# Antibody Fv mutants against a Natrialbaceae histidine kinase

Target, a histidine kinase from Natrialbaceae (possibly one domain of it): MPSHSVLLVEDSEFITEHVSTALESSHGFEVNAVTTGEATRTALADDAQSFDCIVSSYELPDETGIDLAASLDDASVPFVLFTGNPLEPLVDEALSAGVSAFVSKSTHATGEMNVFANRIRLAIEAHGN

Starting Fv, with heavy (HC) and light (LC) chains each numbered sequentially: VH: QVQLQESGPGLVKPSETLSLTCTVSGFNVGGSGWHWVRQAPGKGLEWLGVIFPGGVTRYNTPFTSRLTISVDTSKNQFSLKLSSVTAADTAVYYCARLEVDSDAHWGQGTLVTVSS VL: EIVLTQSPDFQSVTPKEKVTITCRASQSVGKRLHWYQQKPDQSPKLLIKHASTLVSGIPSRFSGSGSGTDFTLTINSLEAEDAATYYCQQHSRFPLTFGQGTKLEIK

The two are predicted to dock like this:
Amino acid sequence: MPSHSVLLVEDSEFITEHVSTALESSHGFEVNAVTTGEATRTALADDAQSFDCIVSSYELPDETGIDLAASLDDASVPFVLFTGNPLEPLVDEALSAGVSAFVSKSTHATGEMNVFANRIRLAIEAHGN
Amino acid sequence: QVQLQESGPGLVKPSETLSLTCTVSGFNVGGSGWHWVRQAPGKGLEWLGVIFPGGVTRYNTPFTSRLTISVDTSKNQFSLKLSSVTAADTAVYYCARLEVDSDAHWGQGTLVTVSS
Amino acid sequence: EIVLTQSPDFQSVTPKEKVTITCRASQSVGKRLHWYQQKPDQSPKLLIKHASTLVSGIPSRFSGSGSGTDFTLTINSLEAEDAATYYCQQHSRFPLTFGQGTKLEIK
């Protein structure tokens, strides 16, 4: 599999380190991390960087991950919501905002990183047709 | 059910290396970050460090020159080595899983005394 | 390093009363603040995660609130079994840090 570039939006250094090391060492991703929605938009605007997928936490210091997704007008980069919250109350809002997939922090971003990695790959493949 | 159990010598001589092992059951040791935390008698909790998948470690600043955390995937264990110990290193040592929105899991703790 | 300062250090409390313990962080931790209970000779036990989420199996008399730098643990009707030391812990930035602890005793 070619190496895919992931922009991880997460404000905990512990979660960032855990997710980055697992996705890089076990699944071959290239992970770059920012901590806010504003930093996400800045990183996407940088012509020197290219990302295949955005993976964002729901709770960010400056906005929600759903609000962040809605603020991005470029549908060519899939957006994966990475949340510890129950999905049911968020699904309709997230889909309307352009979220491509969901990953549970409590079940998928621990010893179940295979599911996490596969959802990222599937989101990328669906967009890169 | 994730369970953690510390093991190792309860008495260590000054200037020697404190060595502890945490045996993990109910979870693959390669799939999480694993922490060591200690508590000196009558004192609060002090974080020592963590090891993440891929062998990446982060140590609390006072311990960077003396602390090594490692994983043995064949035994489903992770371990602590703290070199050049003094009486100030006397504490109950806990291994713990404290990662990524999961419930916390702690070992029972083991007292290590540094004494001549 | 993020310093967590708890208040009070010690409190002697009558059963059935409301107890409030505060934790102040030296920098914002968002909602990455957790509360533990520790009884003598036991491991810490997680009560509240992410500032306000009650852990499964913890009595509903425990609650947490706050974000950023100011956090509160509340025990709405103290039971005798709640005599313990309570710690806040942040999970936002390295190094992982704990508050100095609040010891609760029953009058």

All structures and binding effects here come from computation rather than measurement.

## Mutant 1

How would you characterise the binding outcome of LC K31→G, R32→K and F94→P?

Predicted binding is severely impaired. In the starting Fv, LC K31 grazes target E59, LC R32 forms salt bridges with target E10 and D11, and LC F94 rests against target E13, F14 and E17 while its backbone hydrogen-bonds to E13. The mutant cannot be placed reliably on the target. Proline lacks both an aromatic ring and a backbone NH, making it a plausible culprit, but no swap is tested alone. The starting Fv remains the parent sequence.

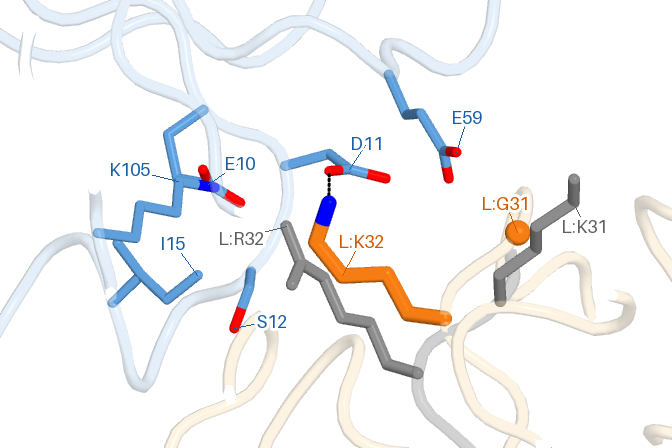
LC R32→K and K31→G are shown with target E10, D11, E59 and K105, with old side chains gray, new ones orange and target residues blue. These views use one predicted model apiece and draw its polar contacts as dashes; the text counts only contacts that most of the models share.

## Mutant 2

Would adopting HC S32→N improve on the parent sequence?

Yes, an improvement is predicted. Serine in CDR-H1 only brushes target H18, whereas the longer asparagine also reaches lightly to target T110 and G111. The HC G31 backbone gains a hydrogen bond to target H18, and HC P53 and V56 gain packing against target T21 and E17, respectively. The benefit may therefore come from better seating of nearby residues. This mutant becomes the parent sequence.

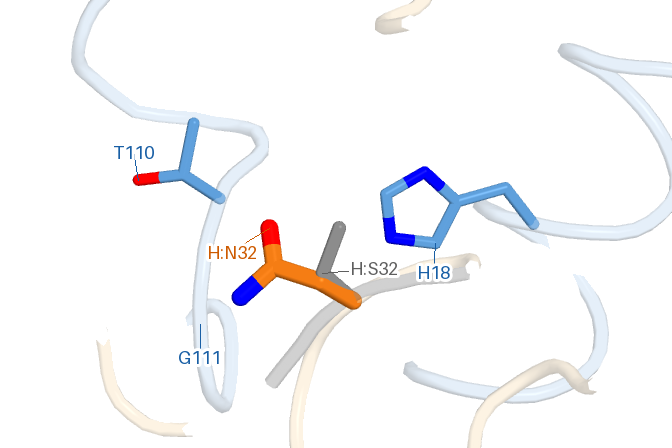
HC S32→N is shown with target H18, T110 and G111.

## Mutant 3

Do HC G33→N, G54→T and V100→M improve binding, or are they a liability?

They are a predicted liability. Where the glycines made little contact, HC N33 hydrogen-bonds to target H18 and HC T54 meets target T21. However, methionine in CDR-H3 gives up valine's packing against target I15 and finds no stable partner. HC G31 also loses its hydrogen bond, and HC P53 loses target T21 and A22. The losses seem to outweigh the gains, and the parent sequence stays.

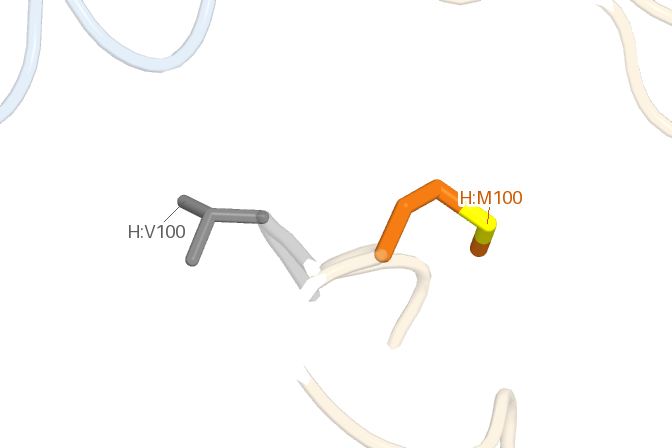
HC V100→M is shown with the old binder laid onto the new pose and no target residue close enough to draw.

## Mutant 4

What is the binding outcome of HC F52→Y and G54→F with LC P95→K?

Modelled binding is impaired. HC F52 in CDR-H2 lies across the target helix at E17, H18 and T21. The mutant docks differently, with HC Y52 against target F14 and HC F54 among target I15, H18, F82, A109 and M113. LC K95 loses proline's faint contact with target F14. The added ring may draw the Fv into a less favourable arrangement, although the swaps cannot be separated. None is kept.

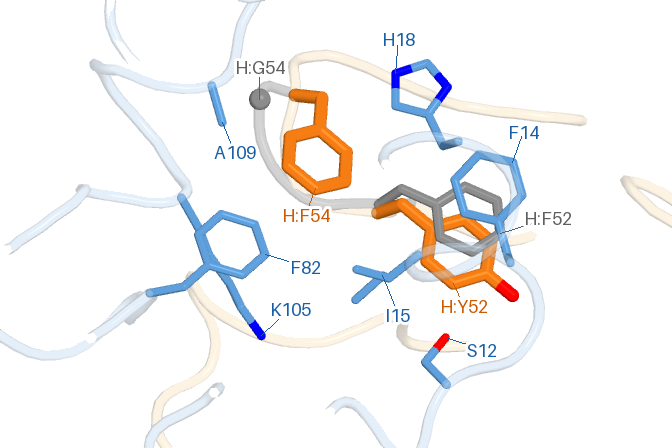
HC G54→F and F52→Y are shown with target F14, I15, H18, F82 and A109, with the old binder laid onto the new pose.

## Mutant 5

Would HC P53→Y, G54→A and V100→S give us a better binder?

No, a setback is expected. HC P53 fits against target H18, T21 and A22. Tyrosine keeps A22 but otherwise reaches to target G111 and E112 and hydrogen-bonds to S26. HC A54 still skims target S25, and HC S100 still meets target I15, with less nonpolar surface. HC D101 gains a salt bridge to target K105 but approaches the like-charged E10. Reduced helix coverage may contribute to the setback, and the parent sequence stands.

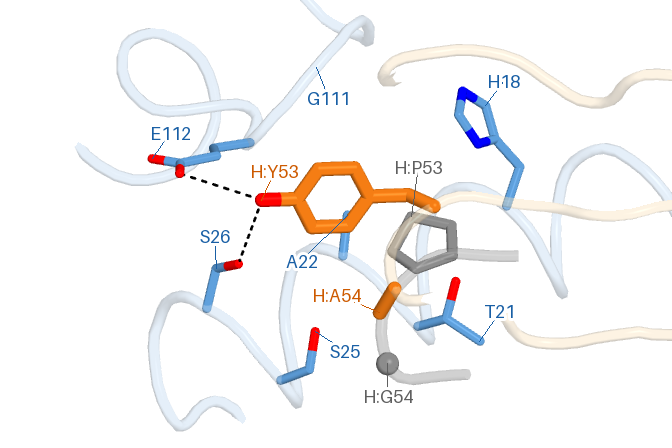
HC P53→Y and G54→A are shown with target H18, T21, A22, S25, S26, G111 and E112.

## Mutant 6

Does HC V100→L improve binding, or is it a liability?

Neither; it is predicted to be neutral. Leucine preserves the contact with target I15 and extends to H18 and A109, while HC F27 picks up target T110 and HC F52 picks up target F14. The site appears to accept a larger branched side chain, though the contacts do not explain why the extra packing earns nothing. Valine stays.

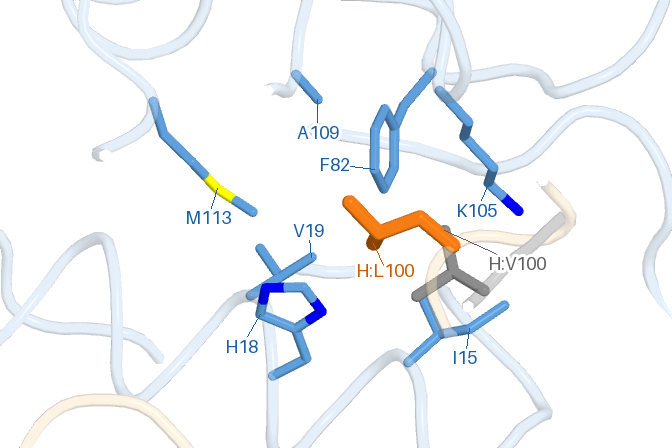
HC V100→L is shown with target I15, H18, F82 and A109.

## Mutant 7

How does binding respond to HC G33→A and E99→D with LC H91→S?

Computed binding improves. Alanine sets a methyl group against target H18, which glycine hardly reached, and HC D99 remains peripheral, like the glutamate before it. LC S91 keeps the backbone hydrogen bond to target S12 but drops histidine's packing against F14. Elsewhere, HC F52 gains target F14 and HC V100 gains target H18 and F82, while HC G31 loses its hydrogen bond. Closer nonpolar packing may explain the result, but no single swap can take the credit. All three enter the parent sequence.

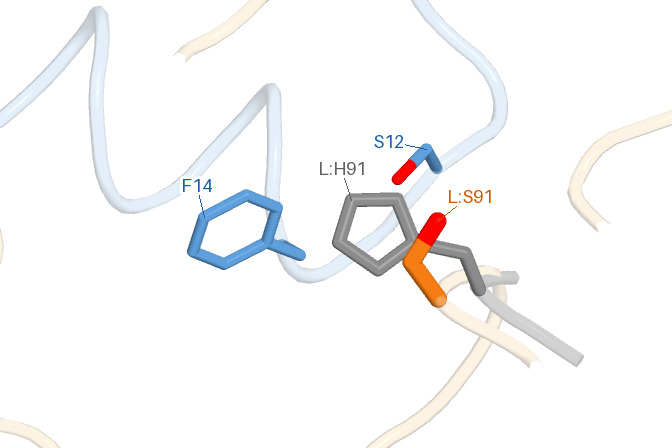
LC H91→S is shown with target S12 and F14.

## Mutant 8

Would HC A33→Y with LC R32→Q and S92→K improve our hit?

No, a large setback is predicted. HC Y33 covers target F14 as well as H18. LC Q32 touches target D11 and S12 without arginine's salt bridges, while LC K92 forms its own with D11 and retains the backbone bond to target E13. Meanwhile, HC V100 loses target F82 and HC D101 loses target S106. The bulky tyrosine might displace CDR-H3, but the light-chain swaps could also be responsible. The parent sequence is unchanged.

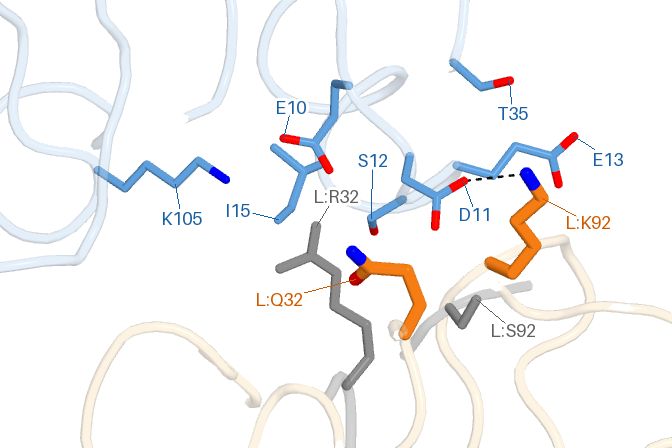
LC R32→Q and S92→K are shown with target E10, D11, S12 and E13.

## Mutant 9

Is HC D101→R an aid to binding or a liability?

It is predicted to be a serious liability. This CDR-H3 aspartate sits against target K105 and S106, where a short acidic side chain suits the neighbouring lysine. Arginine brings length and positive charge, so crowding and repulsion are likely causes. That remains an inference, since the mutant yields no trustworthy docked structure. Aspartate stays.

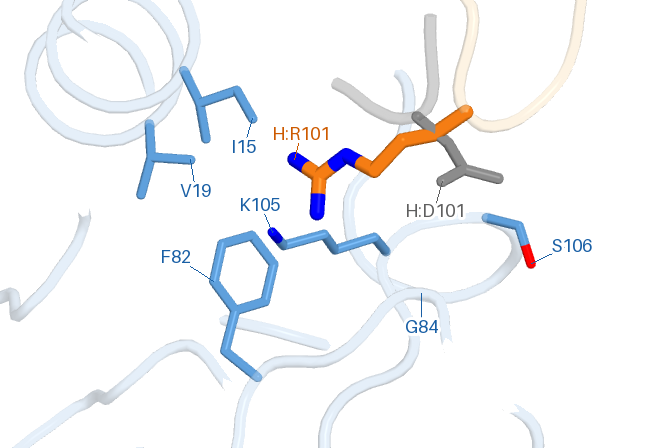
HC D101→R is shown laid onto the earlier design's pose, with target F82, G84, K105 and S106.

## Mutant 10

How would you characterise the effect of HC V100→I on binding?

Predicted binding is essentially unchanged. Valine in the current parent sequence contacts target H18, V19, F82 and K105, whereas isoleucine contacts I15 and H18. As with leucine, this largely nonpolar patch seems to accommodate another branched aliphatic shape without rewarding it. Valine is retained.

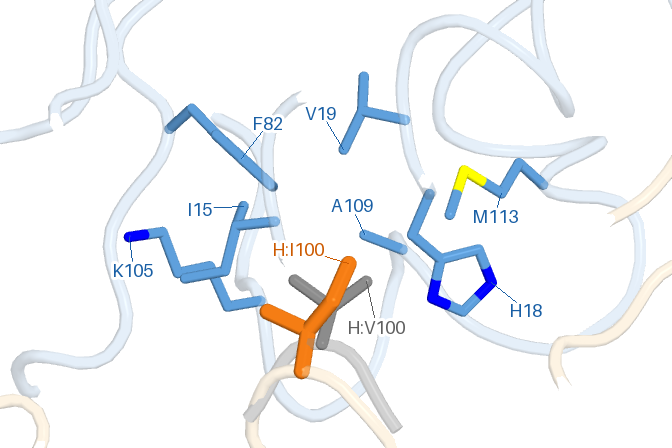
HC V100→I is shown with target I15, H18, V19, F82 and K105.

## Mutant 11

Would trading the parent sequence for the LC S92→T mutant improve binding?

No, it is modelled as a lateral change. Both residues link the CDR-L3 backbone to the backbone of target E13. That hydrogen bond uses no side-chain atoms, which probably explains why an added methyl group matters little. Serine stays.

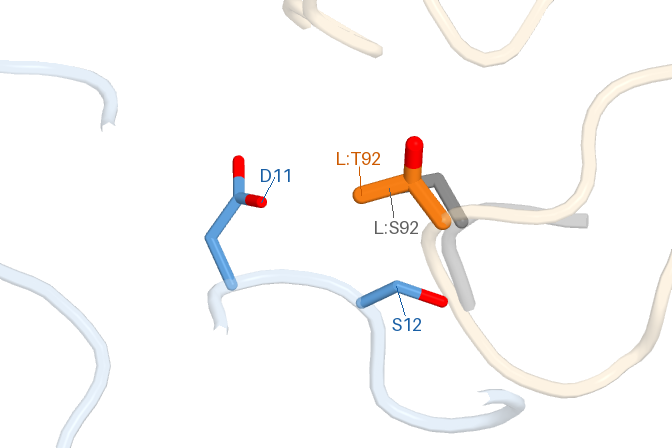
LC S92→T is shown with target D11 and S12.

## Mutant 12

Does LC R93→K help binding or hinder it?

Neither; the expected effect is neutral. Arginine lies against target E13, forms a salt bridge with it and hydrogen-bonds to the backbone of target D11. Lysine keeps only the packing, along with the positive charge. Those polar bonds may add little net benefit, perhaps because water competes for them. The swap is not kept.

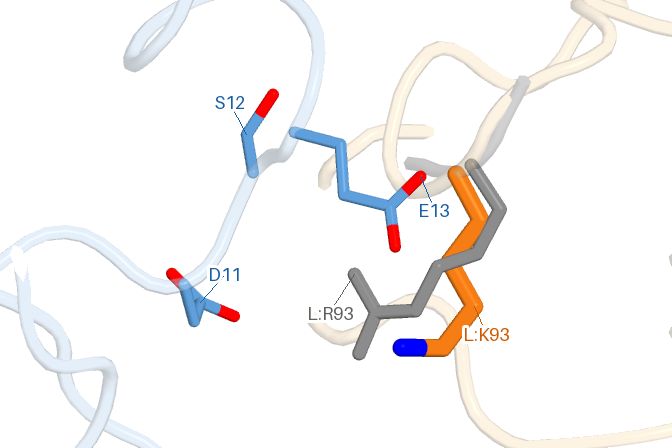
LC R93→K is shown with target D11, S12 and E13.

## Mutant 13

What happens to binding with HC G31→L and L98→R plus LC S92→V?

Computed binding stays about the same. HC L31 firms up glycine's light contact with target G111 and E112, HC R98 remains marginal near target F14, and LC V92 preserves the backbone bond to target E13. Other gains include a hydrogen bond from HC R97 to target T110, but HC P53 loses target T21 and HC V100 loses target F82. These effects may cancel, and the parent sequence stands.

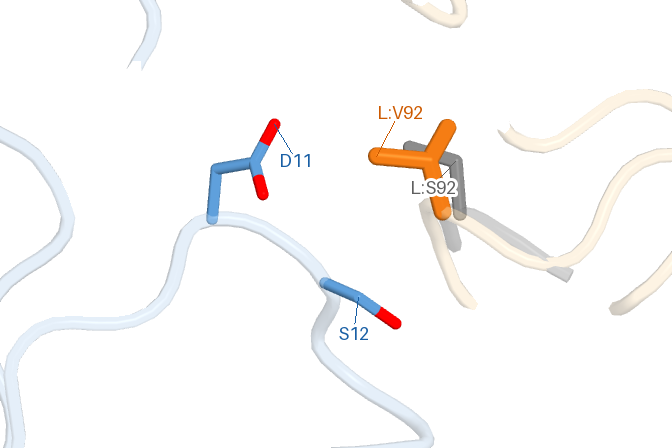
LC S92→V is shown with target D11 and S12.

## Mutant 14

Would adopting LC R32→H improve our hit against the target?

Yes, an improvement is predicted. Arginine in CDR-L1 forms salt bridges with target E10 and D11 but also puts positive charge near target K105. Histidine, shorter and mostly uncharged, hydrogen-bonds to D11 and still rests against target S12, while LC S91 gains packing against target F14. Easing repulsion while keeping a hydrogen bond plausibly outweighs the lost salt bridges. The glutamine in mutant 8 lacked that bond and came with other swaps. Histidine joins the parent sequence.

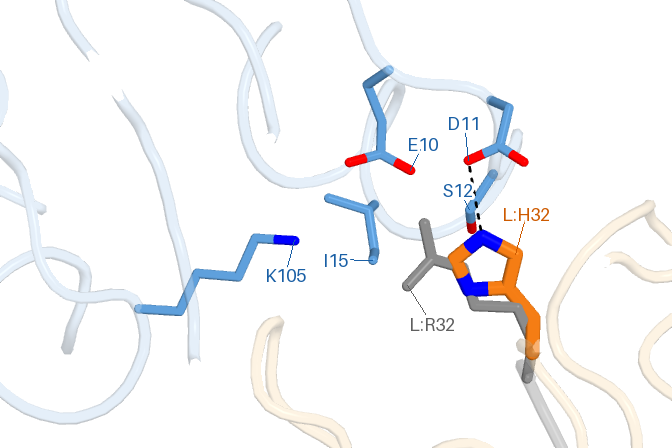
LC R32→H is shown with target E10, D11, S12 and K105.

## Mutant 15

Does HC G31→D improve binding, or is it a liability?

Neither; it is modelled as neutral. Aspartate meets target G111 and E112 more fully than glycine does, but places negative charge beside E112. LC K31 gains packing against target E59, while HC P53 loses target T21 and HC V100 loses target H18 and F82. The trade appears roughly even, so glycine stays.

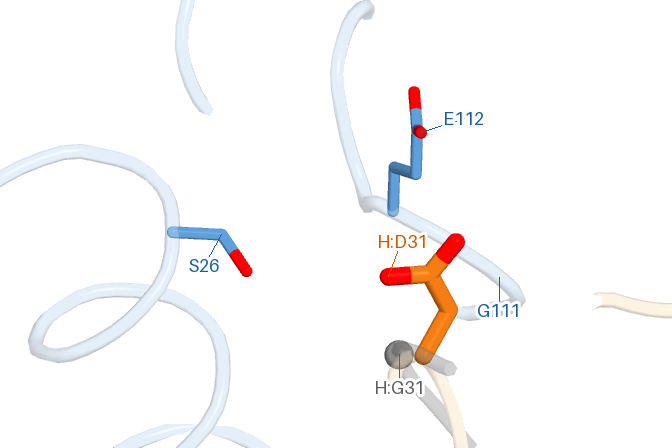
HC G31→D is shown with target S26, G111 and E112.

## What this target wants from a binder

The best design is mutant 14, which carries HC S32→N, G33→A and E99→D with LC R32→H and H91→S. It is predicted to bind far better than the starting Fv, and its interface is modelled with confidence.

Final sequence: VH: QVQLQESGPGLVKPSETLSLTCTVSGFNVGGNAWHWVRQAPGKGLEWLGVIFPGGVTRYNTPFTSRLTISVDTSKNQFSLKLSSVTAADTAVYYCARLDVDSDAHWGQGTLVTVSS VL: EIVLTQSPDFQSVTPKEKVTITCRASQSVGKHLHWYQQKPDQSPKLLIKHASTLVSGIPSRFSGSGSGTDFTLTINSLEAEDAATYYCQQSSRFPLTFGQGTKLEIK

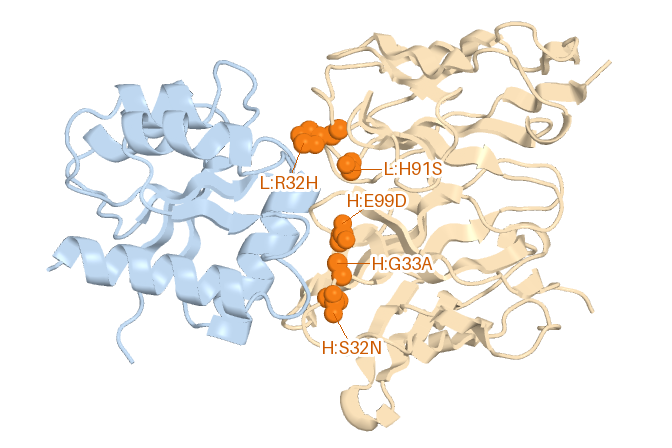
The whole final complex is shown with the target pale blue, the binder pale orange and side chains that differ from the start as orange spheres.

The predictions favour close packing along the target helix from E13 to A22. Aromatic side chains at HC F52, HC H35 and LC F94 surround target F14, while compact residues at HC A33, P53 and V56 together cover target H18, T21 and A22. A branched aliphatic residue at HC 100 suits the patch around target I15 and H18, with valine, leucine and isoleucine faring alike. Asparagine is preferred to serine at HC 32, despite little direct contact.

Around that core, the favoured design pairs HC R58 with target E17 and LC K31 with target E59, and keeps acidic HC D101 beside target K105. Histidine is preferred to arginine at LC 32, where the target presents mixed charges. CDR-L3 holds target S12 and E13 through backbone hydrogen bonds and tolerates conservative swaps at LC 92 and 93.

The predictions argue most directly against arginine at HC 101. Proline at LC 94 and larger residues at HC 33, 53 or 54 also warrant caution, although they appear only alongside other swaps. Added contacts alone do not ensure better predicted binding, especially when existing packing is lost.